# Editing an antibody against a RelE/ParE family toxin

A leucine on one of the target's helices sits among aromatic and aliphatic side chains from both chains of a designed antibody Fv. The target is a type II toxin-antitoxin system RelE/ParE family toxin from Haliscomenobacteraceae.

Target sequence: MPTRHILITPAAQAGLTQARDYLNERRDGLGDEFINDFLDVVNPLLSFPDLYPPVRGKIRRGIVNRFRYIFTYIVQDDAIVIARVIHGRTNTEYY

Starting binder: VH: EVQLVESGGGLVQPGGSLRLSCAASGFTLSNYFMSWVRQAPGKGLEWVSVIINEDFIFYADSVKGRFTISRHNSKNTLYLQMNSLRAEDTAVYYCARLVLGFDVWGQGTTVTVSS VL: DIVMTQSPSFLSASVGDRVTITCRASQGLKSYHLAWYQQKPGKAPKLLIYAASKLQSGVPSRFSGSGSGTEFTLTISSLQPEDFATYYCQQVKKWPSLTFGQGTKLEIK

Folding the sequences together gives this model.
Amino acid sequence: MPTRHILITPAAQAGLTQARDYLNERRDGLGDEFINDFLDVVNPLLSFPDLYPPVRGKIRRGIVNRFRYIFTYIVQDDAIVIARVIHGRTNTEYY
Amino acid sequence: EVQLVESGGGLVQPGGSLRLSCAASGFTLSNYFMSWVRQAPGKGLEWVSVIINEDFIFYADSVKGRFTISRHNSKNTLYLQMNSLRAEDTAVYYCARLVLGFDVWGQGTTVTVSS
Amino acid sequence: DIVMTQSPSFLSASVGDRVTITCRASQGLKSYHLAWYQQKPGKAPKLLIYAASKLQSGVPSRFSGSGSGTEFTLTISSLQPEDFATYYCQQVKKWPSLTFGQGTKLEIK
């Protein structure tokens, strides 16, 4: 069975960086905790790719619960592709 | 087939510097999380550093500020720059590929820090 | 950091014996957070078990893993001469600190 790996797309990378920087402004080190929690939630997908429910077609959605961020991903033959990382449904910024 | 080969170990004085290299073959290194793990003589395994990508890099507290992990994607090679070396950094240094554990390891390269 | 404690630290056994090694974590883990390694003298570690119970490719079926929460076990059902080695557990939950147990040395009786 081929070994799967995690691929973080440029869009997901930008979302992760924005979340980390935003959270670090609120408290030193908080953004780093978020990145750690994100890695904790995505790592199981290497064994359990269907762990989180589908939302549209092949796209699935997981939650980084403590921080109320969501991520979307797609399962490929040898990869879990993290497509987007965004703040939850209430992430409407007026600024 | 899938292989990691470390190099660059040697004898160095305290306070010195050394750069380790890890050449990957049989897979694209930049597709995987990559790590350094070390083992002091007669001791257990100690995680040193992991690179997720150039923006997300983590270190063990014992090496933070002194060691720098990096990679050169077109050379398919991982690096560990070790500065301000101390006697307690004496170990065999392994590079390893991280999936749900370290599924591929190099043979290791020995670093000895001694007067 | 999550502290991983193995027991026993040292084990003497005979070929054919059933051997069990325990790994305890200072915080609760899911099955997918736990890996086991075998290391022979002068060699790099080799992954045996990932996700607590899944055999890595090429690992003999006499090796098995189980557990959840804070207690995990590695079992060798019928010890072979090539199984005398040091065994390590590792947690892969708490990034970035991917800590190992202190090791269990398995020697021939």
């Amino acid at each position: 069975m081929p070994t799967r790996h995690i691929l973080i797309t440029p869009a997901a990378q930008a979302g992760l960086t924005q979340a980390r920087d935003y959270l670090n402004e609120r408290r030193d080190g908080l953004g780093d905790e978020f990145i750690n929690d994100f890695l904790d939630v995505v790592n199981p997908l290497l064994s359990f790719p269907d762990l989180y429910p589908p939302v549209r077609g092949k796209i699935r959605r997981g939650i980084v619960n403590r921080f109320r961020y969501i991520f979307t991903y797609i399962v490929q033959d040898d990869a879990i592709v993290i497509a987007r990382v965004i703040h939850g449904r209430t992430n409407t910024e007026y600024y | 087939e899938v292989q990691l080969v470390e190099s660059g170990g040697g004898l160095v004085q305290p306070g010195g510097s050394l750069r380790l290299s890890c050449a990957a073959s049989g897979f694209t290194l930049s597709n995987y999380f990559m790590s350094w793990v070390r083992q002091a003589p007669g001791k257990g395994l100690e995680w040193v550093s992991v690179i997720i990508n150039e923006d997300f890099i983590f270190y063990a507290d014992s090496v933070k500020g002194r060691f720098t992990i990096s990679r050169h994607n077109s050379k398919n090679t991982l690096y560990l720059q070790m500065n301000s070396l101390r006697a307690e950094d004496t170990a065999v240094y392994y590079c390893a590929r991280l999936v749900l554990g370290f599924d591929v390891w190099g043979q290791g390269t020995t670093v000895t820090v001694s007067s | 950091d999550i502290v991983m404690t193995q027991s026993p630290s040292f084990l003497s056994a005979s070929v054919g014996d059933r051997v069990t090694i325990t790994c305890r974590a200072s915080q609760g883990l899911k099955s997918y957070h736990l890996a086991w390694y075998q290391q022979k003298p002068g060699k790099a570690p080799k992954l045996l078990i990932y996700a607590a119970s899944k055999l890595q490719s090429g690992v003999p079926s006499r090796f098995s893993g189980s557990g959840s929460g804070t207690e995990f076990t590695l079992t060798i059902s019928s010890l072979q001469p090539e199984d005398f080695a040091t065994y390590y557990c590792q947690q892969v939950k708490k990034w970035p600190s991917l800590t190992f147990g202190q090791g269990t040395k398995l020697e021939i009786k």

Nothing here is measured: every structure and every effect on binding is predicted. Residues are numbered sequentially along each chain, not by an antibody scheme. Binder residues are marked heavy or light, and the rest belong to the target.

That leucine is L39, and at the start it touches heavy F33, heavy I52, heavy F58 and light W95. Heavy F56 lies against Q13, L16, R20 and I35, while heavy L100 and light Y32 cover the stretch from N43 to F48. Each variant is made from, and compared with, the parent sequence, meaning the best design so far.

1. Were the binder to carry heavy F33G, how would it fare? Likely far worse than the parent sequence. The phenylalanine in CDR-H1 rests on I6 and L39, and without it the binder has no reliable modelled position on the target. Glycine removes the side chain and frees the backbone, and either could contribute.

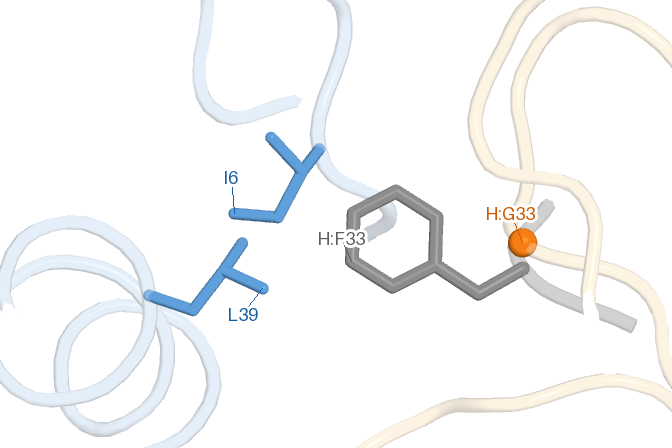
Heavy F33G beside target I6 and L39, with the old side chain in gray, the new residue in orange and target residues in blue. The close-ups each come from a single predicted structure, whose polar contacts are dashed; the text counts only contacts that most of the models share.

2. Weaker or stronger: the binder with heavy F56M and light Y32F? Much weaker, by prediction. The first edit swaps the ring against Q13, L16, R20 and I35 for a flexible chain, and the second takes the hydroxyl off a ring touching P44 and F48. The variant cannot be placed with confidence, and the two effects cannot be separated.

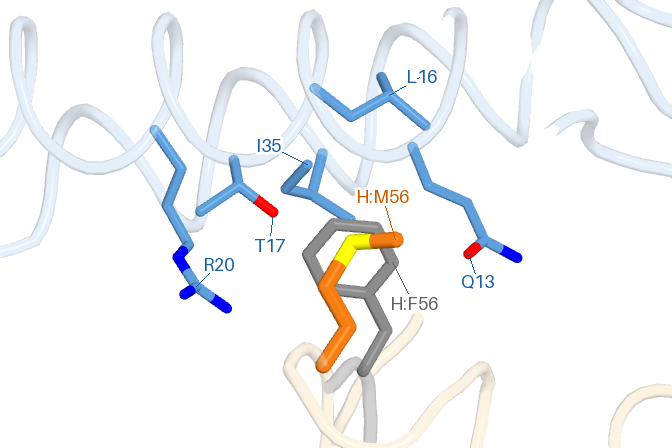
Heavy F56M with target Q13, L16, T17, R20 and I35.

3. Does the heavy F58H variant retain, exceed or fall short of the parent sequence's binding? It is predicted to fall far short. This CDR-H2 phenylalanine touches L39, and with histidine no dependable complex emerges. A smaller, polar ring is probably a poor partner for a greasy patch.

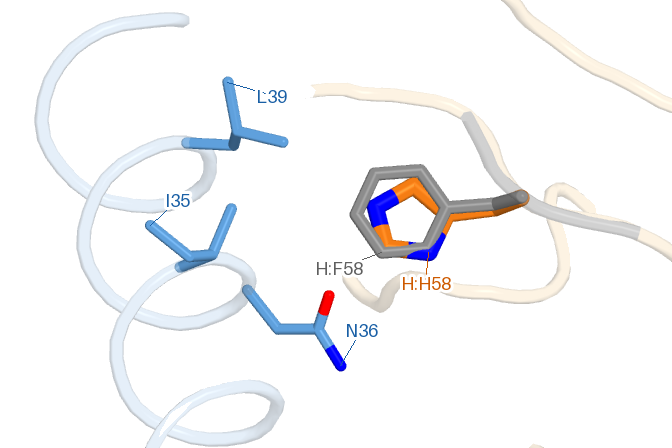
Heavy F58H, overlaid on the parent sequence's pose, near target I35, N36 and L39.

4. Do heavy I52L and heavy F56M together weaken or strengthen binding? They weaken it greatly in the prediction, leaving the binding geometry uncertain. Leucine keeps the hydrophobic character next to L39 but branches at a different carbon, while methionine again replaces the ring beside L16 and I35. Shape may matter at both places, though neither edit is tested alone.

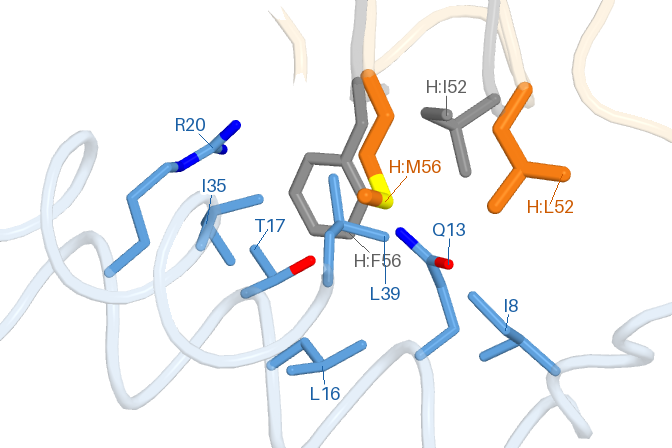
Heavy I52L and heavy F56M, overlaid on the parent sequence's pose, with target I8, Q13, L16, R20, I35 and L39.

5. What consequence does heavy N31D have? Predicted binding becomes weaker. The asparagine in CDR-H1 lies against H5, whereas the aspartate touches L7. Heavy Y32 gains a hydrogen bond to H5, but heavy F56 loses contact with Q13. The new charge has no evident partner, which may explain the decline.

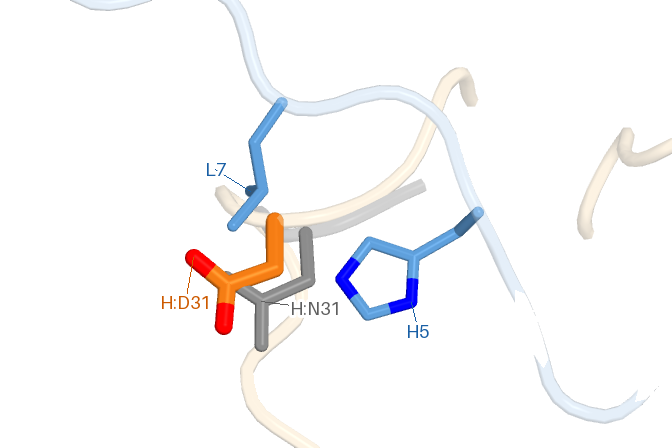
Heavy N31D with target H5 and L7.

6. Which binds more tightly, the parent sequence or a variant with heavy Y32D and light Y50N? The parent sequence, by a wide computed margin. Heavy Y32 leans on H5, while light Y50, in the framework, only grazes S47. With both rings replaced by small polar groups there is no trustworthy pose, and either loss could be responsible.

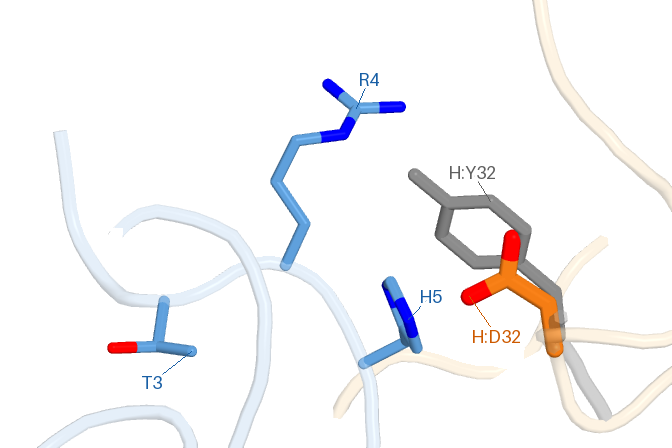
Heavy Y32D with target T3, R4 and H5.

7. How would the binder fare with heavy F56Y? Likely far worse. Tyrosine adds only a hydroxyl, yet the binder no longer settles convincingly on the target. The space among Q13, L16, R20 and I35 may not accommodate a longer ring with a polar tip.

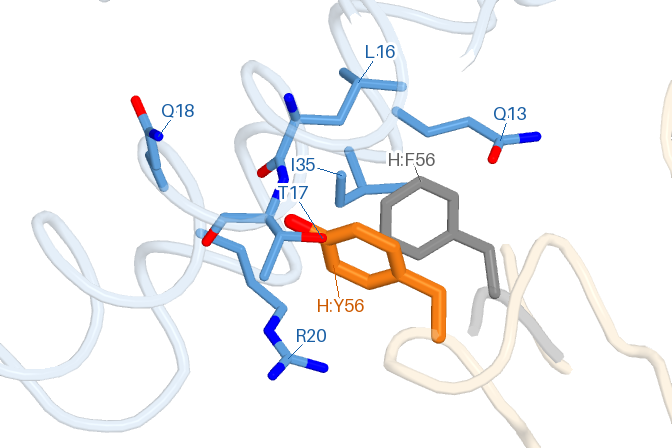
Heavy F56Y among target Q13, L16, T17, Q18, R20 and I35.

8. Weaker or stronger: the binder with heavy R97Q? Much weaker, as modelled. This CDR-H3 arginine only brushes T3, and glutamine makes no lasting contact. Heavy N31 loses H5 and heavy L100 loses N43, although heavy Y32 gains a hydrogen bond to H5. So faint a direct contact hardly explains the drop; the arginine may help shape the loops.

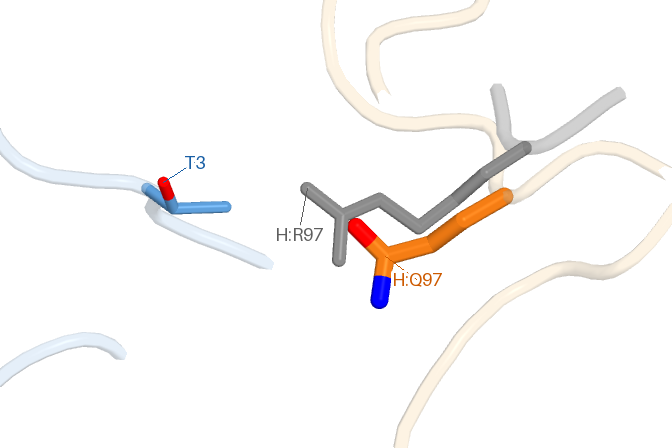
Heavy R97Q near target T3.

9. Does heavy I52F retain, exceed or fall short of the parent sequence's binding? It is expected to fall far short. Isoleucine sits against L39, and the phenylalanine variant has no clear docking position. A bulky ring probably crowds the cluster around that leucine.

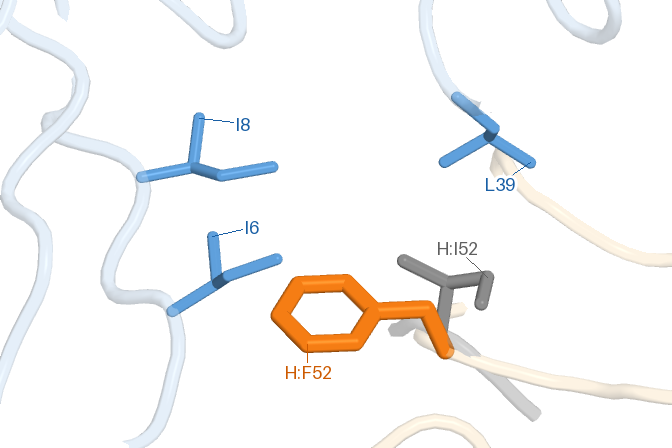
Heavy I52F with target I6, I8 and L39.

10. Does heavy F33M weaken or strengthen binding? It weakens predicted binding. Methionine keeps the contact with I6 but gives up L39. Together with the larger loss for glycine, this suggests that the ring is valuable because it spans both residues.

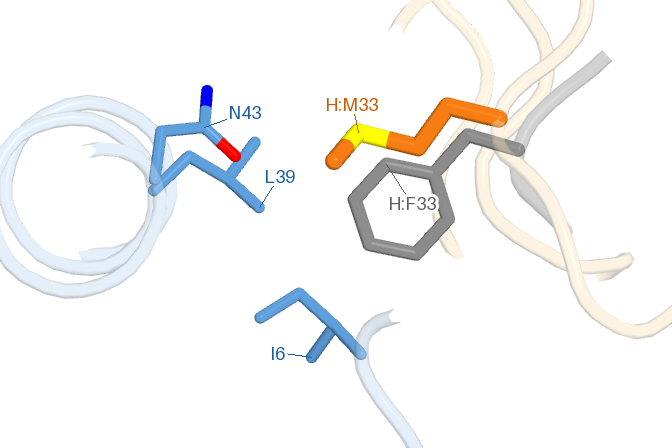
Heavy F33M with target I6, L39 and N43.

11. What does heavy D55E do to binding? It becomes stronger in the prediction. The aspartate in CDR-H2 hydrogen-bonds to Q13 and has a backbone hydrogen bond with R20. Glutamate keeps both and adds a bond to T17, presumably because the same charge now reaches farther along the helix. The edit joins the parent sequence.

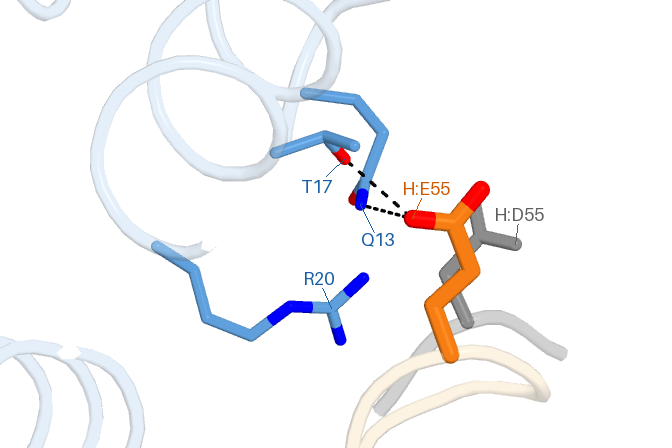
Heavy D55E with target Q13, T17 and R20.

12. Which binds more tightly, the parent sequence or a variant with heavy L100Q and light Y32H? The variant is predicted to. Heavy L100 touches N43, L46 and S47; glutamine stays on L46 and hydrogen-bonds to S47. Light Y32 touches P44 and F48; histidine keeps P44 and hydrogen-bonds to D40. Elsewhere, heavy V99 gains a backbone hydrogen bond to N43, heavy E55 settles against Q13 and light K54 meets S47, while light W95 loses contact with D40. This partly polar surface seems to welcome polar partners, though neither edit can claim the gain alone. Both are carried forward.

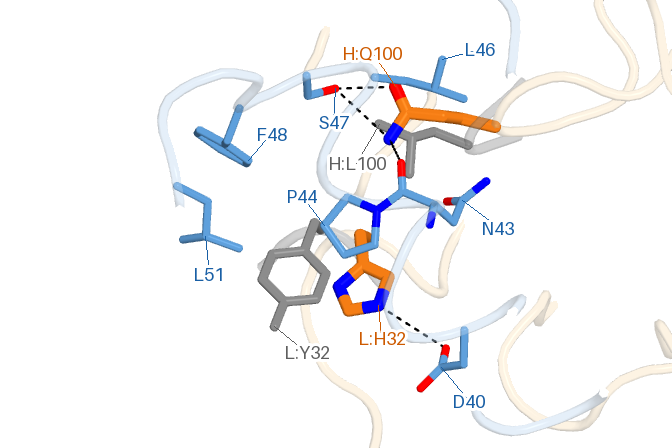
Heavy L100Q and light Y32H with target D40, N43, P44, L46, S47 and F48.

13. Were the binder to carry heavy R97N, how would it fare? Likely worse. The arginine's glancing contact with T3 disappears, and light K54 parts from S47 and F48. As with glutamine, contacts change away from the edit, which suggests a supporting role for the arginine.

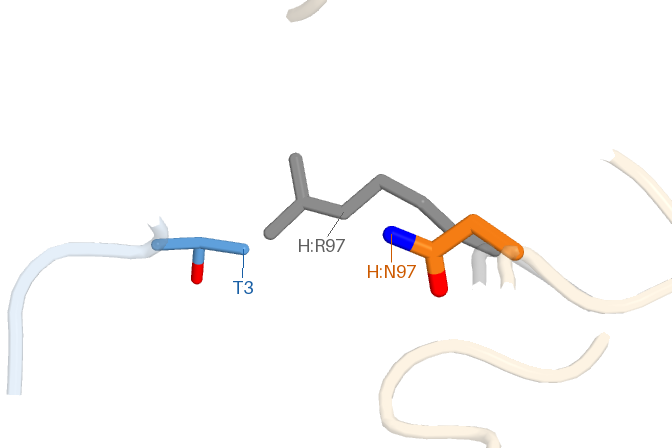
Heavy R97N near target T3.

14. Weaker or stronger: the binder with light P96L? Stronger, by prediction. The CDR-L3 proline scarcely reaches N36, whereas leucine rests against it. Light K93 gains a backbone hydrogen bond to N36, heavy Y32 meets T3 and heavy F58 meets I35, while light K54 loses S47. Longer reach and a freer backbone may both help, and the edit is kept.

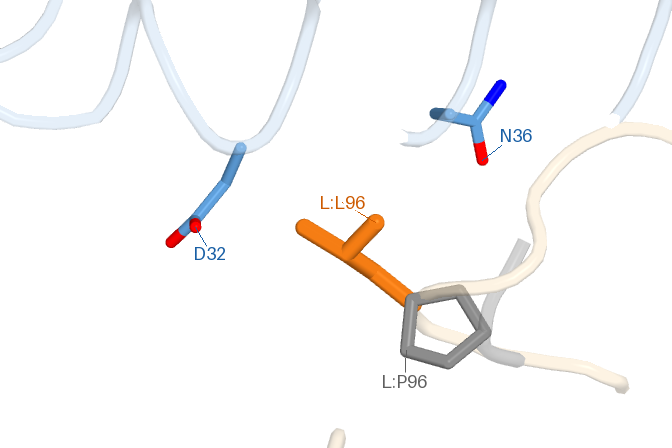
Light P96L with target D32 and N36.

15. On this updated parent sequence, does heavy I52F retain, exceed or fall short of its binding? It again falls far short in the prediction. This time the ring can be placed, and it touches I8 instead of L39. Heavy Y32 loses its contact with T3, and heavy R97 loses a hydrogen bond to the same residue. The ring appears too large for the isoleucine's place in either background.

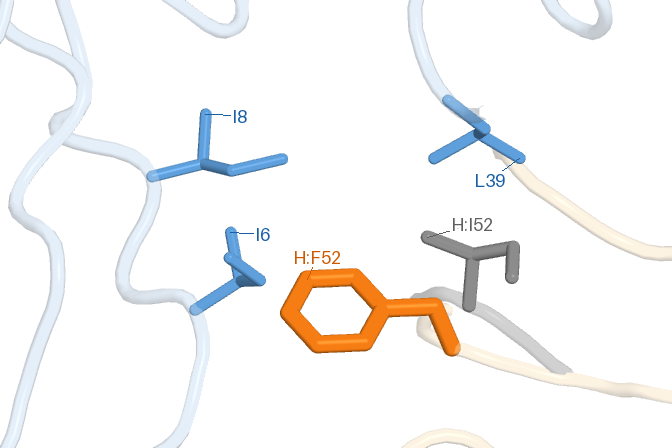
Heavy I52F beside target I6, I8 and L39.

16. Does heavy F56D weaken or strengthen binding? It weakens modelled binding. Aspartate forms a salt bridge with R20 and still touches I35, but the ring's contacts with Q13 and L16 are gone. The charge pair apparently repays only part of the lost packing.

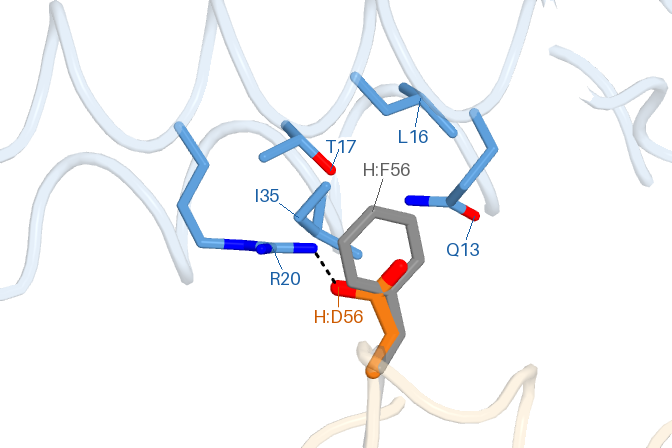
Heavy F56D with target Q13, L16, T17, R20 and I35.

17. What consequence does heavy F58I have? Binding is expected to become weaker. The phenylalanine now lies on I35, whereas isoleucine holds no stable contact with the target, and light L96 also loses N36. The shorter side chain probably cannot bridge the gap, hydrophobic though it is.

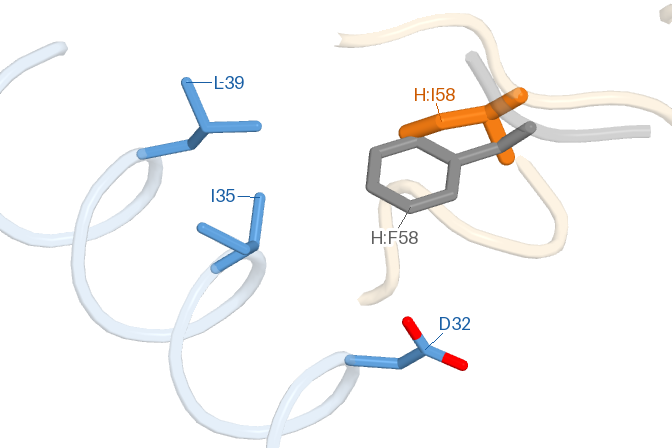
Heavy F58I with target D32, I35 and L39.

The best design overall is variant 14, which carries heavy D55E, heavy L100Q, light Y32H and light P96L. It is predicted to bind far better than the start, and its interface is modelled with confidence.

Final binder: VH: EVQLVESGGGLVQPGGSLRLSCAASGFTLSNYFMSWVRQAPGKGLEWVSVIINEEFIFYADSVKGRFTISRHNSKNTLYLQMNSLRAEDTAVYYCARLVQGFDVWGQGTTVTVSS VL: DIVMTQSPSFLSASVGDRVTITCRASQGLKSHHLAWYQQKPGKAPKLLIYAASKLQSGVPSRFSGSGSGTEFTLTISSLQPEDFATYYCQQVKKWLSLTFGQGTKLEIK

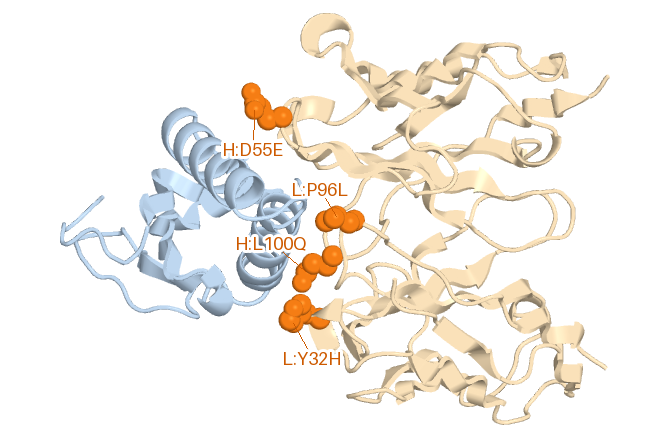
The final complex, with the target in pale blue, the binder in pale orange and the side chains that differ from the start as orange spheres.

The predictions favor a closely fitted hydrophobic core: phenylalanine at heavy 33 across I6 and L39, isoleucine at heavy 52 on L39, and phenylalanines at heavy 56 against L16 and I35 and at heavy 58 on I35. Light W95, on N36, L39 and N43, and heavy N53, bonded to Q13, also carry the modelled interface, though neither is varied here.

Around that core, they favor side chains that reach the target's polar groups. Glutamate at heavy 55 bonds to T17 and, in the final model, forms a salt bridge with R20. Glutamine at heavy 100 and histidine at light 32, tested only as a pair, bond to S47 and D40. Leucine at light 96 covers N36, and arginine is worth keeping at heavy 97, where it ends up bonded to T3.

The predictions argue against shrinking the core rings, making them more polar, enlarging heavy 52 to a ring or putting aspartate at heavy 31. Even an added hydroxyl or a new salt bridge at heavy 56 comes out behind the plain phenylalanine.